The surface that this nanobody covers is a mostly helical face of an addiction module RelE/StbE family toxin from an unclassified Sphingomonas, where aromatic and aliphatic side chains lie among charged and polar ones. All structures and binding effects described here are computed, not measured.

Target sequence: MARVIWCNAALEDLDRIFPFIATHGNQAARLVAERLIAFGKSLRAFPRRGGPTCAGCREMTTVPPYILRYEIEEETVFIRSIRHGARRPDQNP

Starting nanobody sequence: QVQLVESGGGLVQAEGSLRLSCLVSGDVLLTLSMGWYRQAPGKQREFVARIYITGTINYADSVRGRFTISKDNSKKTLYLQMGSLQPEDTAVYYCRLKDYRIYWGQGTQVTVSS

A model of the two together, with the target as the first chain:
């Protein structure tokens, strides 16, 4: 099973996304956050379930509209960022 | 209302240990992170340790290896186990919680004598 590491940028993305969604509904915000975290944990067992996007990069849209970007290096998964699907990869909500 | 109440501070000799607690009360939507900050007299508040909802833990370099952050979700309590205490660790220690807002406790005094 792979080791999963949440990079600081991905943690910062969670910190920005949660308050943004909470303006539209507290329970929806909790659900989205919990689903993103659960997906990240699942990469221990299924590190390649996201689709490739660039050399070594993978993305997954299991929590629309948010996209979790990650990379696999040997037996370690690095969760790099979370973005809104209607935005370019380096933009935030 | 969300409230954070720190406890466990006090006076301790150098090389001693203390365990700080932070009790969370009130309705928190989702705790994304909790942490400890400290402020010595005449200085700005500085980061000590933080634990994220993902389980990731960060420490300030000055406390790495000596302090351990942990939490007990069933008791709604955050802990800071402080070992090998030095006079430079003397400060008011504050609990911080982030959900979609940031909450601070009122602090607990830690004094380390030489």
């Amino acid at each position: 099973m792979a080791r999963v590491i949440w990079c600081n940028a991905a943690l910062e993305d969670l910190d920005r996304i949660f308050p943004f969604i909470a303006t539209h509904g507290n329970q929806a915000a909790r659900l989205v956050a919990e689903r993103l975290i659960a997906f990240g944990k699942s990469l221990r067992a299924f590190p390649r379930r996201g689709g490739p996007t660039c050399a070594g990069c993978r993305e997954m849209t299991t929590v629309p509209p948010y996209i979790l970007r990650y990379e696999i290096e040997e037996e370690t998964v690095f969760i790099r960022s979370i973005r809104h699907g209607a935005r370019r990869p380096d933009q935030n909500p | 209302q969300v409230q954070l109440v720190e406890s466990g501070g006090g006076l301790v000799q150098a090389e001693g240990s203390l365990r700080l607690s932070c009790l969370v009360s009130g309705d928190v939507l989702l705790t994304l992170s909790m942490g400890w900050y400290r402020q010595a007299p005449g200085k700005q508040r500085e980061f000590v340790a933080r634990i994220y909802i993902t389980g990731t833990i960060n420490y300030a370099d000055s406390v790495r290896g000596r302090f351990t952050i942990s939490k007990d979700n069933s008791k709604k309590t955050l802990y800071l186990q402080m070992g090998s205490l030095q006079p430079e660790d003397t400060a008011v220690y504050y609990c911080r919680l982030k959900d979609y807002r940031i909450y601070w406790g009122q602090g607990t005094q830690v004094t380390v004598s030489s």

Residues are numbered sequentially along each chain, not by an antibody scheme. In the starting complex, the binder's CDR1 residues Leu29, Leu30 and Leu32 gather around target Phe18. In CDR2, Tyr52, Thr54 and Thr56 meet target Leu11, and Ile53 rests against target Ile37. In CDR3, Lys98 lies against target Asp15, while Tyr100 covers target Phe18, Pro19 and Ala22.

The first trial, T54L in CDR2, is predicted to weaken binding. Threonine sits against target Trp6 and Leu11, whereas the leucine cannot be placed with confidence. The longer side chain may fit this hydrophobic patch poorly, but without a reliable structure that remains a guess. The starting sequence stays as the working design.

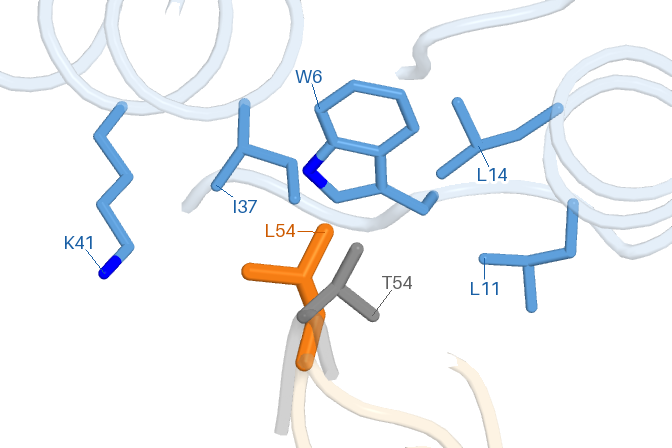
Close-up of T54L, with the old side chain in gray, the new one in orange and target Trp6, Leu11, Leu14, Ile37 and Lys41 in blue. These views use one predicted model apiece and draw its polar contacts as dashes; a bond that most other predictions lack is treated as absent in the text.

At the same position, T54V is predicted to strengthen binding. Valine keeps the contact with target Trp6 and trades target Leu11 for Ile37. It has nearly the shape of threonine, with a methyl in place of the hydroxyl, so the site seems to favor a nonpolar side chain provided it stays compact. Val54 enters the working design.

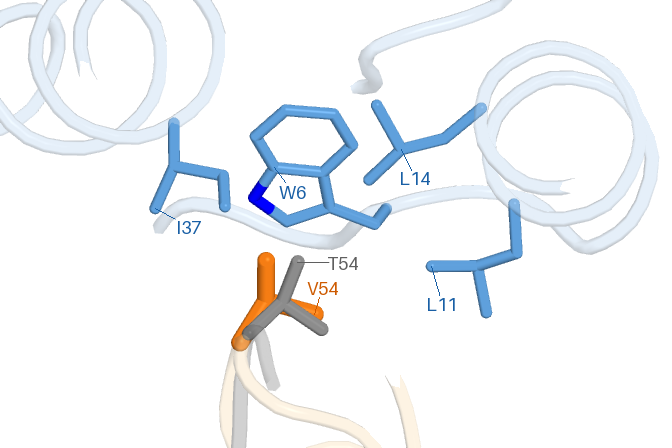
T54V beside target Trp6, Leu11, Leu14 and Ile37.

With K98R in CDR3, the nanobody is predicted to bind more tightly. Lysine lies against target Asp15, while arginine only grazes that residue and target Pro19. These contacts do not explain the gain, although the broad, positively charged guanidinium group may suit the neighborhood of the acidic side chain. Arg98 is carried forward.

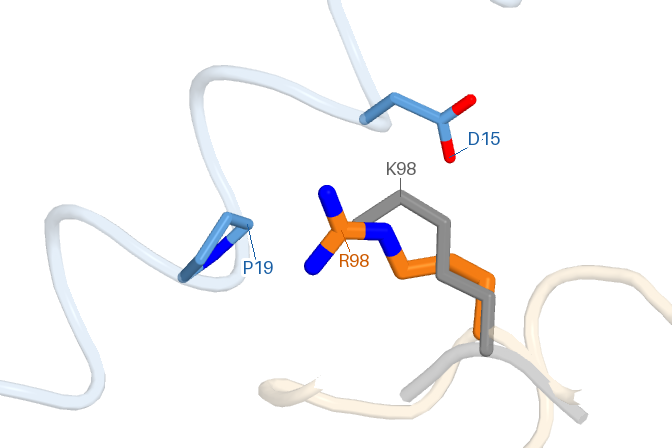
K98R beside target Asp15 and Pro19.

The predicted effect of T56A in CDR2 is negative. Alanine still meets target Leu11, as threonine does, so no lost partner accounts for the result. Removing the hydroxyl and methyl groups plausibly leaves less surface against the leucine or less support for the loop. Thr56 stays.

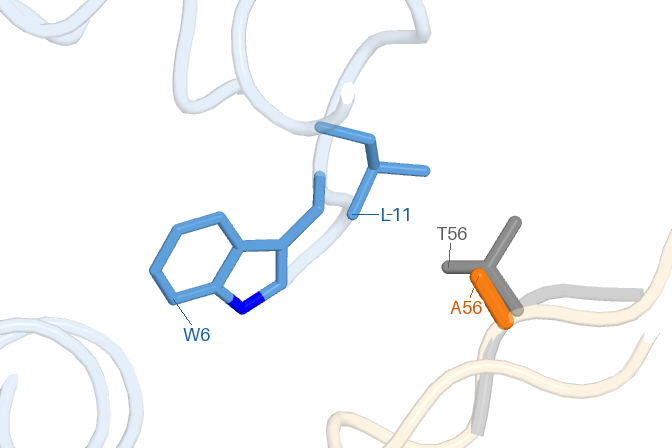
T56A with target Trp6 and Leu11.

The next trial, R98T, underperforms the working design in silico. Threonine keeps a faint contact with target Asp15 but no longer reaches target Pro19. The loss of both length and positive charge near an aspartate is a likely cause, and arginine is retained.

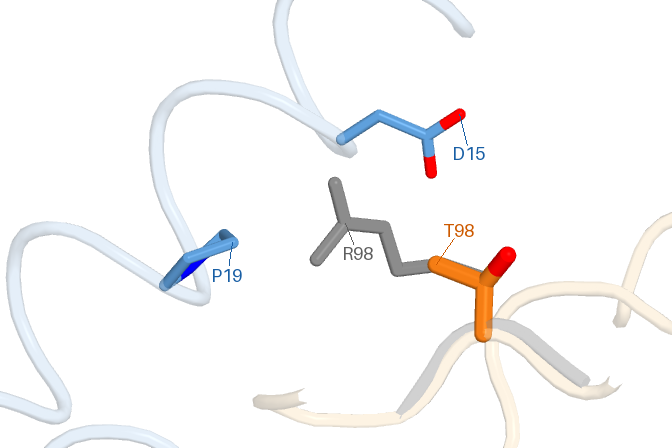
R98T with target Asp15 and Pro19.

D99E, at the adjacent CDR3 position, is predicted to bind far more weakly. Either acid only brushes target Phe18, and the differences appear elsewhere: binder Arg98 closes on target Asp15 and forms a salt bridge, while binder Leu29 loses target Phe18. One extra methylene may thus disturb CDR1 even though the charge is conserved. The substitution is dropped.

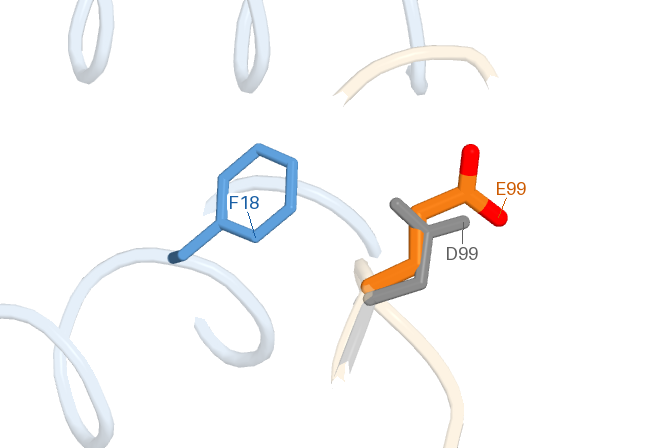
D99E next to target Phe18.

D99H has a strongly negative predicted effect. Histidine, like aspartate, hardly reaches target Phe18. Binder Leu30 gains target Arg30 and the salt bridge from binder Arg98 appears again, but binder Leu29 comes away from target Phe18 and Asn26. The new contacts apparently fail to compensate, and Asp99 remains.

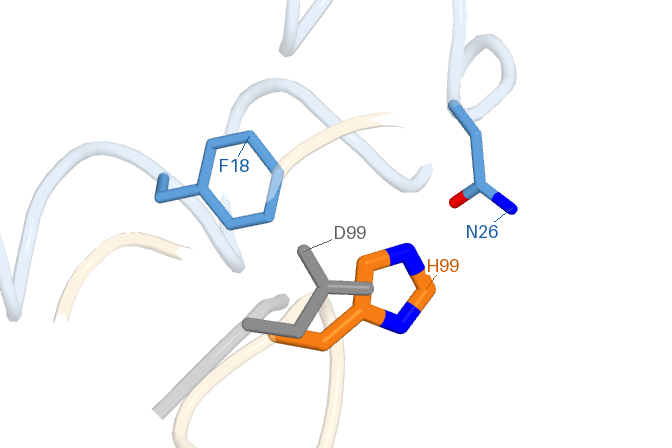
D99H next to target Phe18 and Asn26.

In CDR1, L32V is predicted to bind much worse. Leucine lies against target Leu14 and Phe18. Valine keeps both and adds target Asp15, with which binder Arg98 also forms a salt bridge. The contacts alone do not account for the loss; perhaps the shorter, beta-branched side chain fills the hydrophobic space less well. Leu32 is kept.

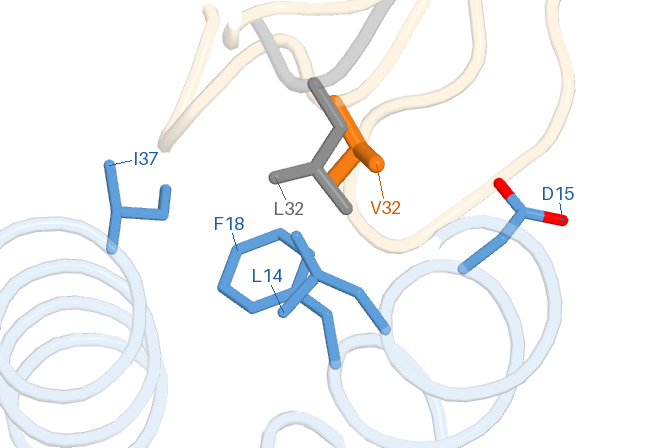
L32V among target Leu14, Asp15, Phe18 and Ile37.

L30I, in the same loop, is predicted to weaken binding. Leucine spans target Phe18, Ala33 and Glu34, whereas isoleucine holds only Phe18. Because the two are isomers, this points to shape: branching nearer the backbone seems to shorten the reach toward the target helix carrying Ala33 and Glu34. The working design is unchanged.

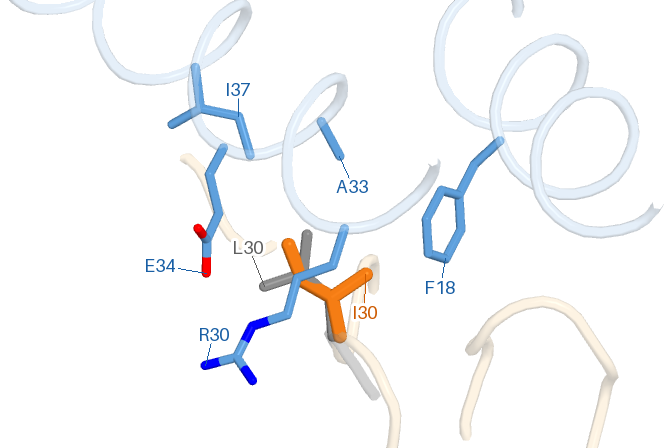
L30I among target Phe18, Arg30, Ala33, Glu34 and Ile37.

Back in CDR3, R98N underperforms by a wide margin in silico. Asparagine replaces arginine's light contacts with target Asp15 and Pro19 by a hydrogen bond to Asp15. Together with the threonine result, this suggests that a long, positive side chain is worth more here than a neutral hydrogen bond. Arg98 stays.

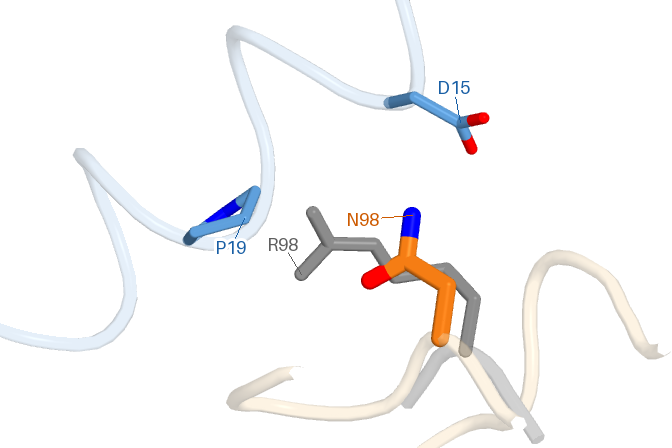
R98N alongside target Asp15 and Pro19.

D99F is predicted to weaken binding greatly. Where aspartate only skims target Phe18, phenylalanine settles against it and target Arg30, and binder Arg98 moves onto target Pro19. Binder Leu29, however, loses target Phe18, Asn26 and Arg30. The ring appears to compete for the surface that the leucine occupies, and it is not adopted.

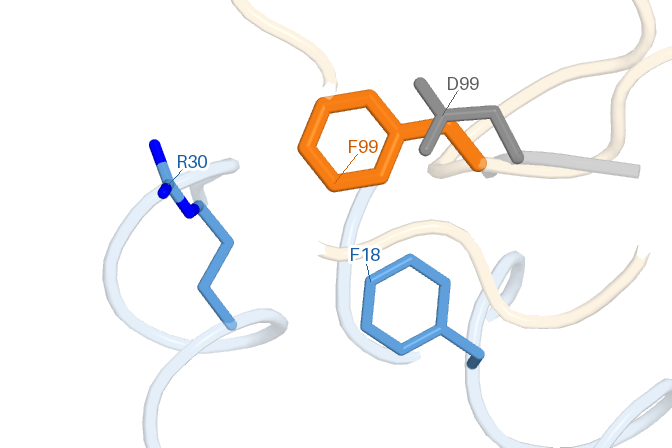
D99F alongside target Phe18 and Arg30.

For T56G in CDR2, the predicted effect is strongly negative. Threonine's contact with target Leu11 dwindles to a trace, and binder Leu29 loses target Phe18, although binder Arg98 gains closer contact with target Pro19. Glycine fares worse than alanine, consistent with progressively uncovering the target leucine and perhaps loosening the loop. Thr56 is retained.

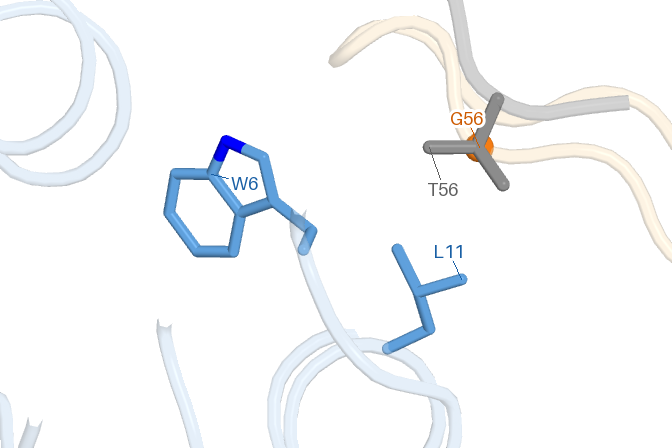
T56G near target Trp6 and Leu11.

Y100K in CDR3 outperforms the working design in silico. Tyrosine rests on target Phe18 and Ala22; lysine gives up Phe18, keeps Ala22 and donates a hydrogen bond to target Asn26. Its flexible chain probably suits this partly polar spot, offering methylenes to the alanine and an amino group to the asparagine. Lys100 joins the working design.

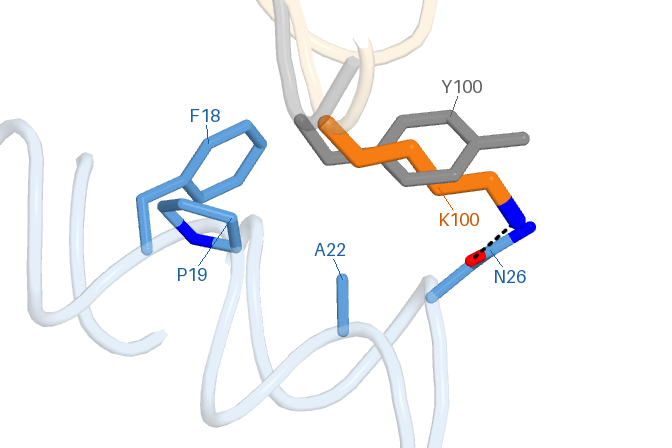
Y100K near target Phe18, Pro19, Ala22 and Asn26.

Tried again with Lys100 present, D99F is predicted to bind far worse. The phenylalanine now lies against target Asn26, in place of aspartate's slight contact with target Phe18. Binder Leu29 again loses target Phe18, and binder Leu30 loses target Glu34. The apparent disturbance of CDR1 therefore occurs with either neighbor at position 100, and Asp99 stays.

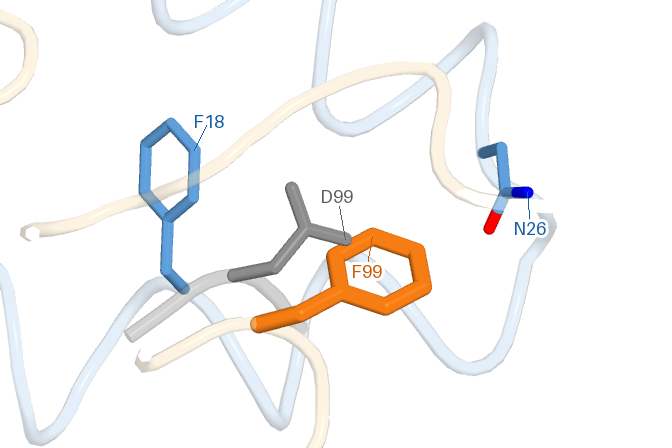
D99F with target Phe18 and Asn26.

The CDR1 substitution L29M is predicted to bind more weakly. Methionine preserves leucine's contacts with target Phe18 and Asn26 but not with target Arg30. A branched, less flexible side chain may cover this stretch more fully, and Leu29 is kept.

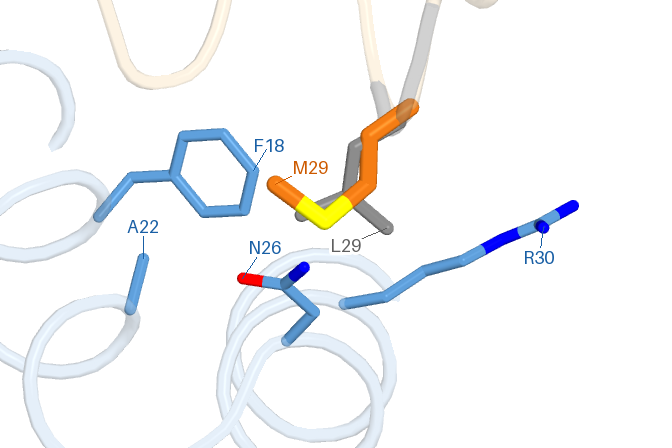
L29M with target Phe18, Ala22, Asn26 and Arg30.

R98F has a large negative predicted effect. Arginine's light contacts with target Asp15 and Pro19 vanish, phenylalanine finds no stable partner, and the nanobody shifts on the target. Binder Leu29 gains target Ala29, binder Ile53 gains target Phe18, and binder Arg50 forms a salt bridge with target Asp15. Meanwhile, binder Leu30 leaves target Phe18 and Glu34, and binder Leu32 leaves target Leu14. A bulky, uncharged ring here seems to unseat CDR1, and the substitution is discarded.

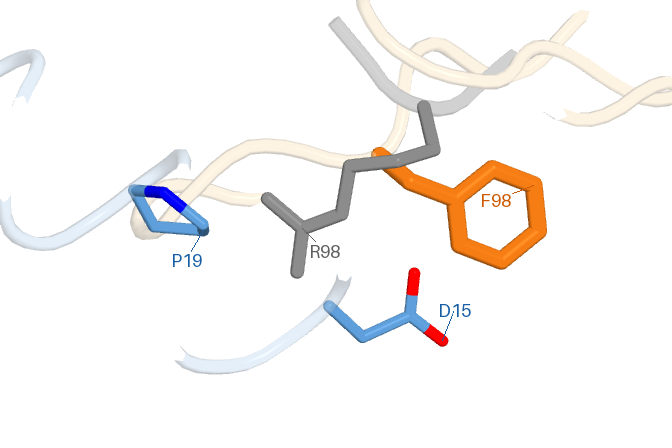
R98F near target Asp15 and Pro19.

With T56Y, the nanobody is predicted to bind much more weakly. Tyrosine meets target Leu11, as threonine does, and binder Arg98 gains a hydrogen bond to the backbone of target Asp15. These contacts leave the loss unexplained, though the alanine, glycine and tyrosine results together suggest a preference for intermediate size. Thr56 remains.

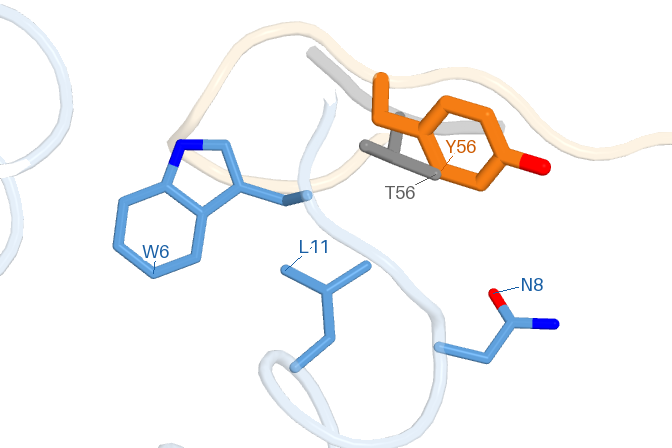
T56Y beside target Trp6, Asn8 and Leu11.

The best design overall combines T54V, K98R and Y100K. It is predicted to bind far better than the starting nanobody, and its interface is modelled with moderate confidence.

Final nanobody sequence: QVQLVESGGGLVQAEGSLRLSCLVSGDVLLTLSMGWYRQAPGKQREFVARIYIVGTINYADSVRGRFTISKDNSKKTLYLQMGSLQPEDTAVYYCRLRDKRIYWGQGTQVTVSS

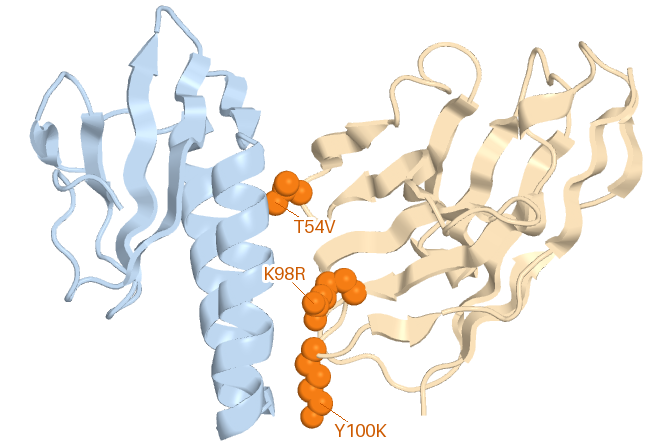
The whole final complex, with the target in pale blue, the binder in pale orange and the side chains from T54V, K98R and Y100K as orange spheres.

The predictions favor a binder that covers this target's hydrophobic residues with side chains of closely matched shape. Leucines at binder positions 29, 30 and 32 surround target Phe18, and the conservative replacement tried at each is predicted to weaken binding. In CDR2, Tyr52 and Thr56 cover target Leu11, Ile53 meets target Ile37, and Val54 spans target Trp6 and Ile37. Position 54 does best with a compact nonpolar side chain, and position 56 with threonine over smaller or much larger residues.

In CDR3, the predictions favor long, positive side chains: arginine at 98 near target Asp15, and lysine at 100 reaching target Asn26. Between them, Asp99 is best retained despite scarcely meeting the target, since every replacement tried separates binder Leu29 from target Phe18. The changes to avoid are neutral residues at 98, added bulk at 99, and those that gain a salt bridge or other contact at the expense of the leucine cluster around target Phe18.